# Side chains at a nanobody interface

The target is S-adenosylmethionine tRNA ribosyltransferase from Burkholderiales.

Target sequence: MTPGRKPGAQPVADSTIEECLFGLLAQRCEGATVCPSDVARALVADADRWRALMPQVRQVAQRLAQDKRLRVTRKGVPVDATSRGGPIRLGRPDKS

Starting nanobody, numbered sequentially along the chain: EVQLVESGGGVVQPGGSLRLSCAASGFLFRLFYMEWVRQAPGKGPEWVSSISGIIGDTLYADSVKGRFTISRDNSKNTLYLQMNSLRPEDTALYYCARGRFGLPIGSIDSIDYSSQGTLVTVSS

Folding the sequences together gives this model.
């Protein structure tokens, strides 16, 4: 007898995270930023599940920053999105 | 302008079913949590269910879990609530709501816009 399993959350694709991130930024004025938890909360409702999504959100943000499509800062200073050291902000790249 | 217009309320016998719809306009529906809230006569508002925008992730109040199903169609900007196994205590004014960006969901404090409501009456 197979145990009843609630249809589980599908793994969240990196492209879905990217879509959400840029959608949130597009709703904000130029220069505004979001944090990784804003992206995770927008995608999944359950607190345990959106917290579990946080490492993937940071990895996606880092790849976008390496491609110069995203600016990642901590207290205004560019940082690696996956580094330890407290909250980070995700924003549009500088125009210079 | 943000608009939320719900429909589908009515009178039904215990054990019956109803499906509520909520048409949304004036905002990027796909990006927002959408919620159902109800208010029984003489009581305060009670959060019922939430659904995330892009992937449609769901959360339910314990009182409706297993009986109600929230869903959305982002191509039609429409939110739904399928209510099955209805009980007299489900009698309430039901309204759809847009979740406030950046706040925890699953409470009435997270709502920034709501509809006028549609009455659901469950009685013999």
């Amino acid at each position: 007898m197979t145990p009843g399993r609630k249809p589980g959350a599908q793994p969240v694709a990196d492209s879905t995270i990217e879509e959400c991130l840029f959608g949130l930024l597009a709703q904000r004025c130029e220069g505004a930023t979001v944090c990784p938890s804003d992206v995770a909360r927008a995608l999944v409702a359950d607190a345990d599940r959106w917290r579990a999504l946080m490492p993937q959100v940071r990895q996606v943000a880092q790849r976008l920053a390496q491609d110069k499509r995203l600016r990642v800062t901590r207290k205004g200073v560019p940082v690696d999105a996956t580094s330890r050291g407290g909250p980070i902000r995700l924003g549009r790249p500088d125009k210079s | 302008e943000v608009q939320l217009v719900e429909s589908g309320g009515g009178v039904v016998q215990p054990g019956g079913s109803l499906r509520l719809s909520c048409a949304a306009s004036g905002f990027l529906f796909r990006l927002f949590y959408m919620e159902w809230v109800r208010q029984a006569p003489g009581k305060g508002p009670e959060w019922v269910s939430s659904i995330s925008g892009i992937i449609g992730d769901t959360l339910y109040a314990d009182s409706v879990k297993g009986r109600f199903t929230i869903s959305r169609d982002n191509s039609k900007n429409t939110l739904y609530l399928q209510m099955n196994s209805l009980r007299p205590e489900d009698t309430a004014l039901y309204y759809c709501a847009r979740g406030r960006f950046g706040l925890p969901i699953g409470s009435i404090d997270s709502i920034d816009y709501s509809s006028q409501g549609t009455l659901v009456t469950v009685s013999s």

All structures and binding effects described here are computed predictions, not laboratory measurements.

## CDR3 beside target R41

The first variant, P104->S/I105->P, is predicted to boost binding and becomes the running best. In the binder's CDR3 loop, P104 has no steady partner, whereas serine grazes target R41 and W50. Proline at 105 touches target A45 more lightly than isoleucine does. Nearby, the backbone of binder G102 gains a hydrogen bond to target R41, so moving the rigid proline may help by reshaping the loop.

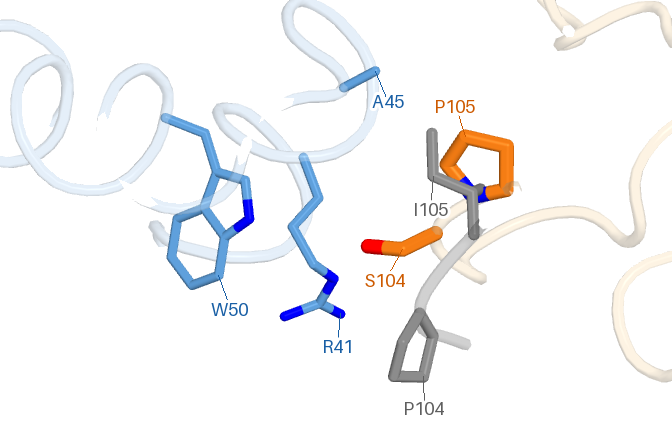
P104->S/I105->P near target R41, A45 and W50, with old side chains in gray, new ones in orange and target residues in blue. Here and below, any dashes link polar atoms that lie close in one sampled model; only those that persist from model to model count as bonds in the text.

## Around target A45 and Q27

For L31->S/L59->Y, the takeaway is that predicted binding deteriorates sharply. In the running best, binder L31 rests against target G23 and Q27, and binder L59 against target A45. The variant cannot be placed reliably on the target. Serine may offer too little nonpolar surface, or tyrosine too much bulk.

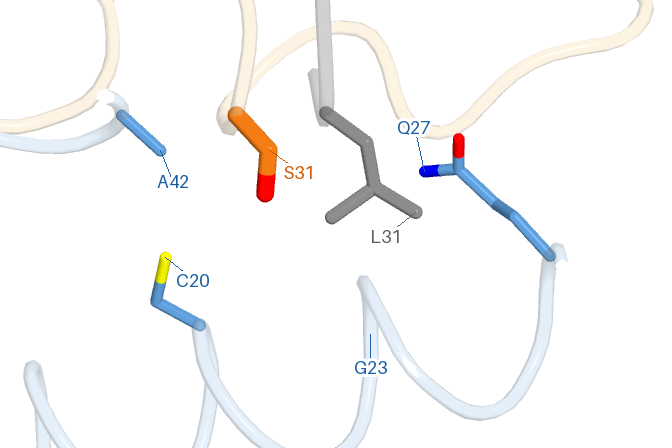
L31->S beside target C20, G23, Q27 and A42.

Once D57->T/S104->D is in the sequence, affinity is expected to be far lower. Binder D57, in CDR2, lies against target V44, hydrogen-bonds to the backbone of A45 and forms a salt bridge with R49. Uncharged threonine cannot keep that bridge. This is a plausible cause, but no dependable complex emerges, and the added charge at binder position 104 may also matter.

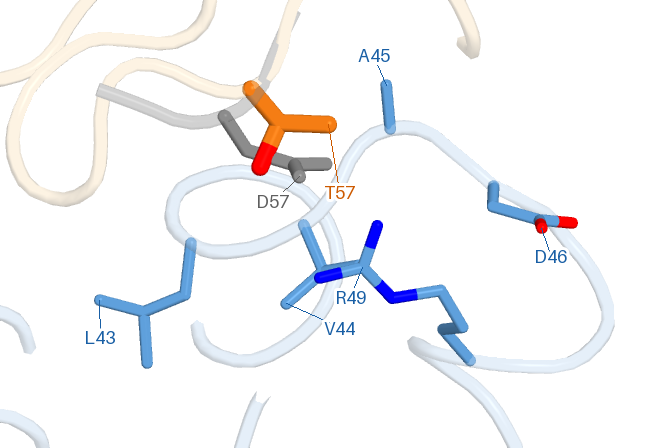
D57->T with target V44, A45, D46 and R49.

In the computational screen, Y33->L/L59->W is predicted to weaken binding greatly. Binder Y33 hydrogen-bonds to the target backbone at R41, V44 and A45 while packing against R41, A42 and A45. Leucine has neither its hydroxyl nor its ring, and tryptophan at 59 could crowd target A45. With the binding geometry uncertain, either could be responsible.

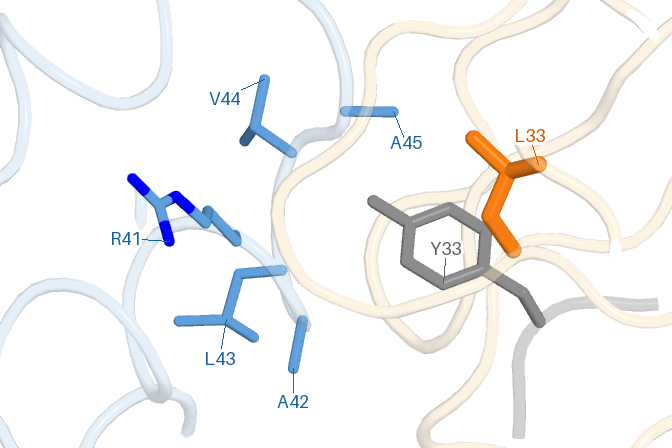
Y33->L beside the target stretch from R41 to A45.

For L28->E/L59->I, the computed call is improved binding, and both substitutions join the running best. Binder residue 28 only brushes target Q27 before and after, and isoleucine at 59 sits against target A45 as leucine does. These contacts do not explain the gain or show which substitution supplies it.

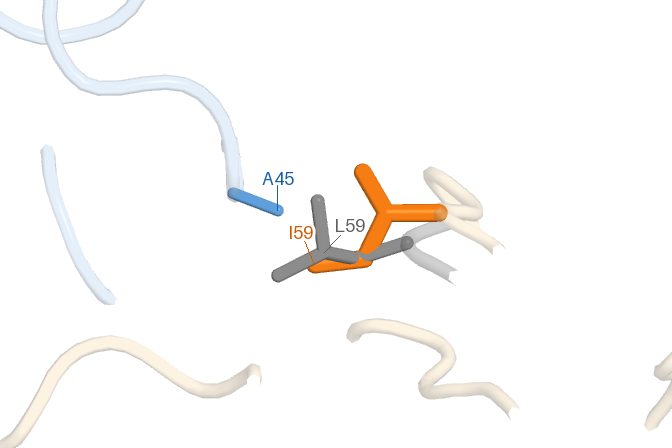
L59->I next to target A45.

## The target's helical surface

In the model, G102->Q appears to be neutral, so glycine stays. Glutamine keeps the backbone hydrogen bond to target R41, adds hydrogen bonds to target R28 and D38, and leans on D38. Meanwhile, binder P105 loses its packing against target A45. That loss, or the cost of stripping water from polar groups, may cancel the new bonds.

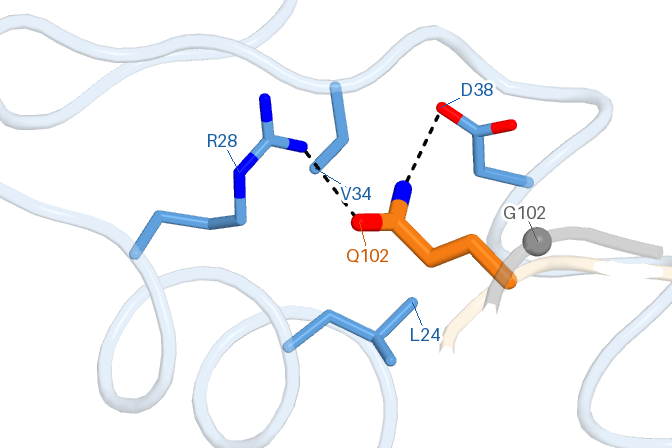
G102->Q among target L24, R28, V34 and D38.

The takeaway for R30->H/L31->T is that predicted binding holds steady, and the pair is not kept. In CDR1, binder R30 forms a salt bridge with target E19, which histidine scarcely reaches. Threonine at 31 retains contact with target G23 and trades packing against Q27 for hydrogen bonds to it. A gain at one position may offset a loss at the other.

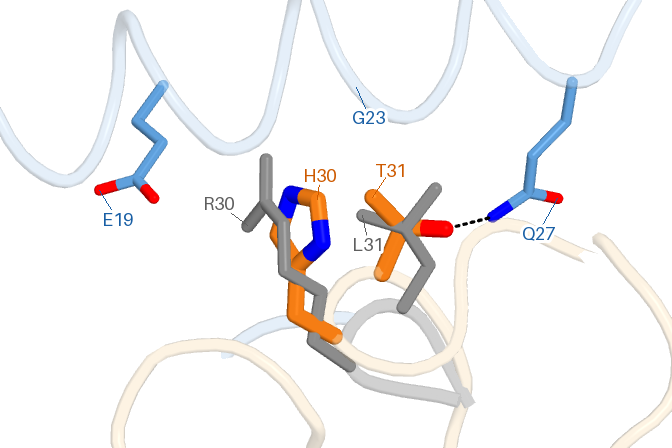
R30->H/L31->T with target E19, G23 and Q27.

With G53->K/G102->N in place, modelled affinity is much lower. In the running best, binder G53 lightly touches target A42, and the backbone of binder G102 bonds to target R41. The variant yields no trustworthy arrangement. Since position 102 tolerates glutamine, suspicion falls on the long, charged lysine, although asparagine is not ruled out.

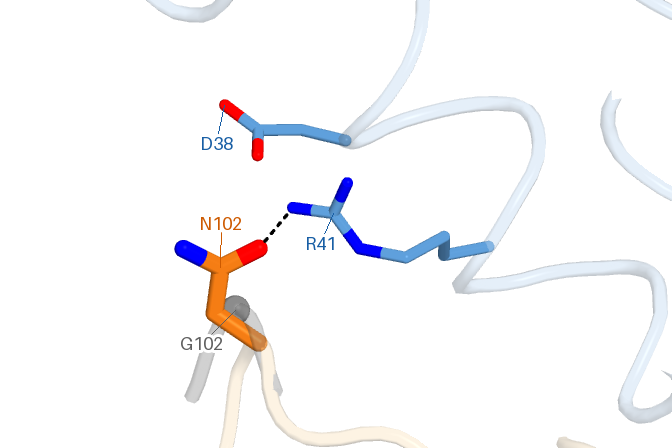
G102->N near target D38 and R41.

The screen predicts that L31->F leaves binding about the same, and leucine is retained. Phenylalanine still covers target G23 but gives up target Q27, against which binder E28 now settles. The larger ring seems to redistribute the packing along this helix without improving it.

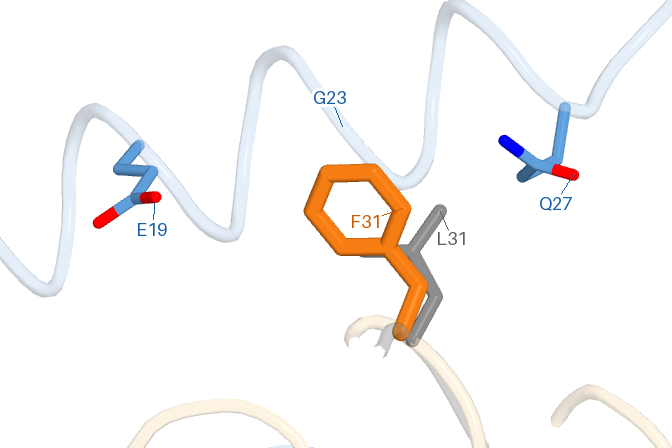
L31->F beside target E19, G23 and Q27.

For G53->F, the computed call is weaker binding than the running best. Where glycine only skims target A42, phenylalanine packs against target C20, L24 and A42, and its backbone hydrogen-bonds to that of A42. The added contacts do not account for the decline. Perhaps CDR2 needs glycine's small size or backbone freedom, which would also fit the lysine variant.

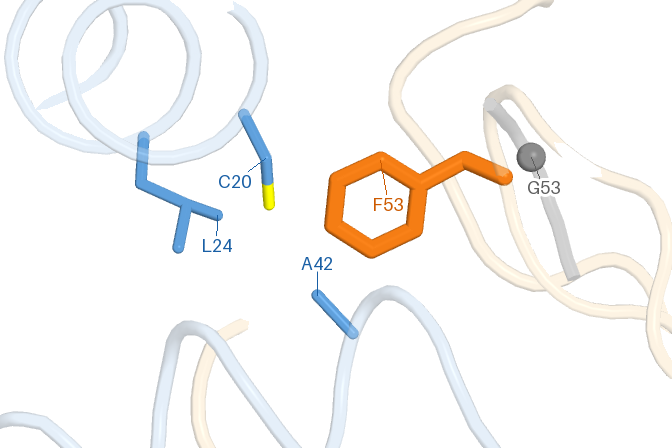
G53->F with target C20, L24 and A42.

## Target L43 and the adjoining loop

I54->P/D57->T appears, in the model, to compromise binding severely. Binder I54 ordinarily nestles against target E19, C20 and L43, but this variant has no reliable bound structure. Proline could distort CDR2, while threonine again removes the charge that pairs with target R49. Both variants containing D57->T fare badly, though neither tests it alone.

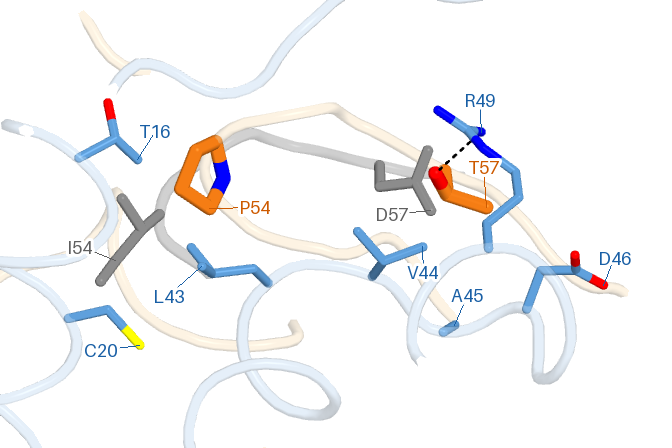
I54->P/D57->T with target C20, L43, V44, A45 and R49.

For Y33->D, the takeaway is a steep fall in predicted binding. Aspartate is probably too short to reach the target backbone at R41, V44 and A45 as tyrosine does, and it has no ring to lay against A42. Its own contacts cannot be assigned with confidence. This single substitution shows that binder Y33 matters in the model, in line with the leucine variant.

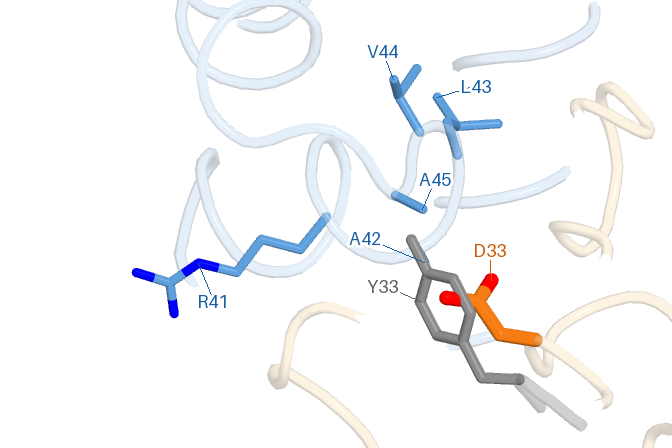
Y33->D alongside target R41, A42, V44 and A45.

## The CDR loops across the site

Once R30->G/P105->I is introduced, expected affinity drops a long way. Glycine gives up the salt bridge and packing with target E19. Isoleucine meets target A45 as proline does, yet the hydrogen bond from binder G102 to target R41 disappears. That bond arrives with P105 in the first variant, suggesting that proline organizes CDR3, though the loss of arginine may share the blame.

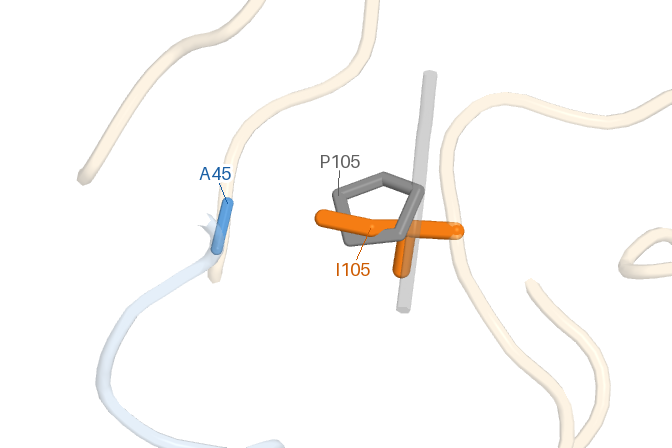
P105->I next to target A45.

In the screen, F101->Q is predicted to strengthen binding, and this variant becomes the running best. Binder F101 presses against target L24, Q27 and R28, whereas glutamine touches them only lightly. A flexible, polar side chain may suit this partly polar patch better than a bulky ring, but the contacts alone do not explain the improvement.

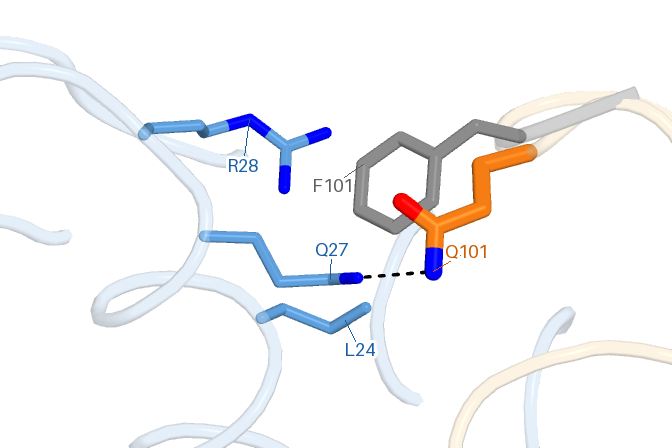
F101->Q beside target L24, Q27 and R28.

For S52->G/P105->A, the computed call is much weaker binding. Binder S52 hydrogen-bonds to the backbone of target L43, while glycine merely grazes target A45. Alanine at 105 keeps proline's contact with A45. Binder I55 and D57 gain contacts along target V44 to D46, but binder L31 loses target Q27, and binder Y33 loses its bond to target R41 and its packing against A42. The nanobody seems to shift on the site, through either substitution or both.

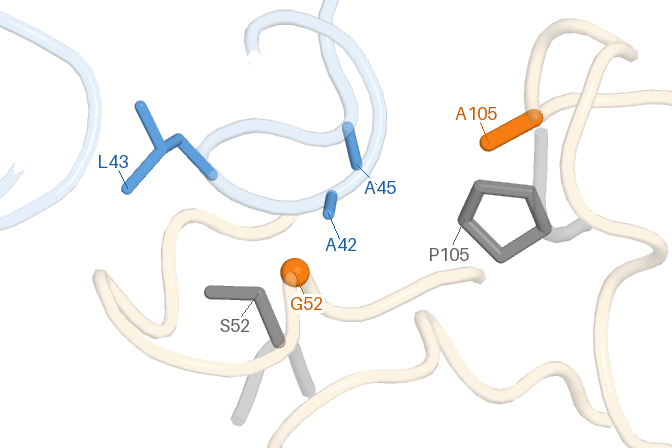
S52->G/P105->A with target A42, L43 and A45.

As modelled, D57->H/S104->D appears to compromise binding heavily. Histidine keeps the contact with target V44 and the backbone bond to A45, but loses the salt bridge to R49. At binder position 104, aspartate replaces serine's packing against target R41 with a salt bridge and adds a hydrogen bond to target W50. Binder Y33, however, loses its packing against target A42 and its bond to A45. These losses apparently outweigh the new polar contacts.

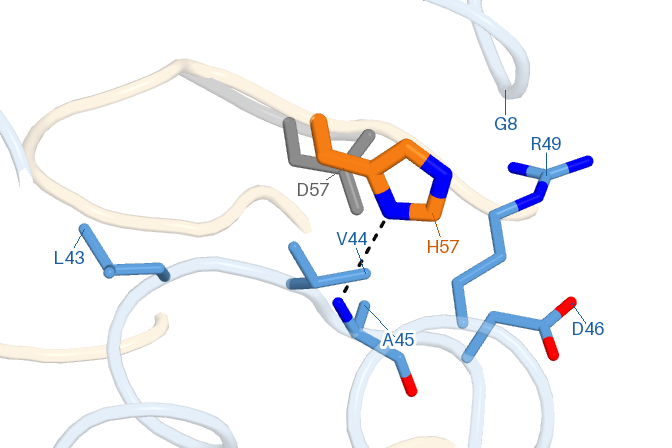
D57->H near target V44, A45, D46 and R49.

## The whole interface

The best design overall carries L28->E/L59->I/F101->Q/P104->S/I105->P. It is predicted to bind far better than the start, and its modelled interface is moderately confident.

Final sequence: EVQLVESGGGVVQPGGSLRLSCAASGFEFRLFYMEWVRQAPGKGPEWVSSISGIIGDTIYADSVKGRFTISRDNSKNTLYLQMNSLRPEDTALYYCARGRQGLSPGSIDSIDYSSQGTLVTVSS

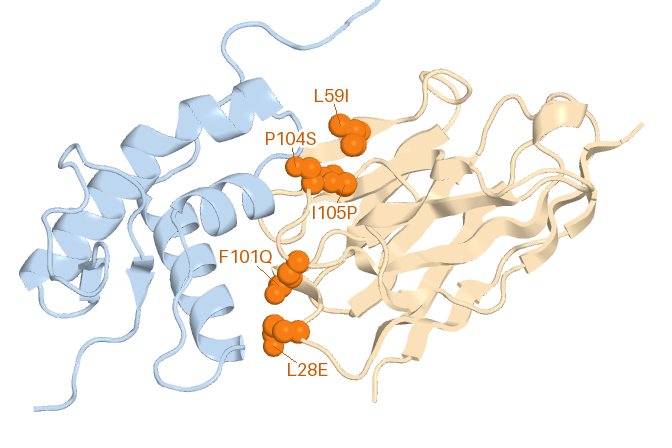
The final complex, with the target in pale blue, the binder in pale orange and side chains that differ from the start as orange spheres.

The predictions favor a binder that grips the target from R41 to R49, largely through hydrogen bonds to its backbone. The clearest preference is tyrosine at binder position 33, which supplies both a hydroxyl and a ring. Paired substitutions also point to serine at 52 for the backbone of target L43, and aspartate at 57 for target A45 and R49. Around these, the binder's aliphatic I54 and I55 cover target L43, and its I59 covers target A45.

In CDR3, the predictions favor glutamine over phenylalanine at 101, and serine followed by proline at 104 and 105. In CDR1, glutamate at 28 is favored together with I59, and arginine at 30 pairs with target E19, although histidine is tolerated there alongside threonine at 31. Binder position 31 also accepts leucine or phenylalanine.

The predictions argue against replacing binder Y33 or putting bulk at G53. With less certainty, they also disfavor removing the charge at 57, placing aspartate at 104 or adding a large aromatic at 59. Extra contacts alone are a poor guide here, since they bring no predicted gain at binder position 102 and accompany a loss at 53.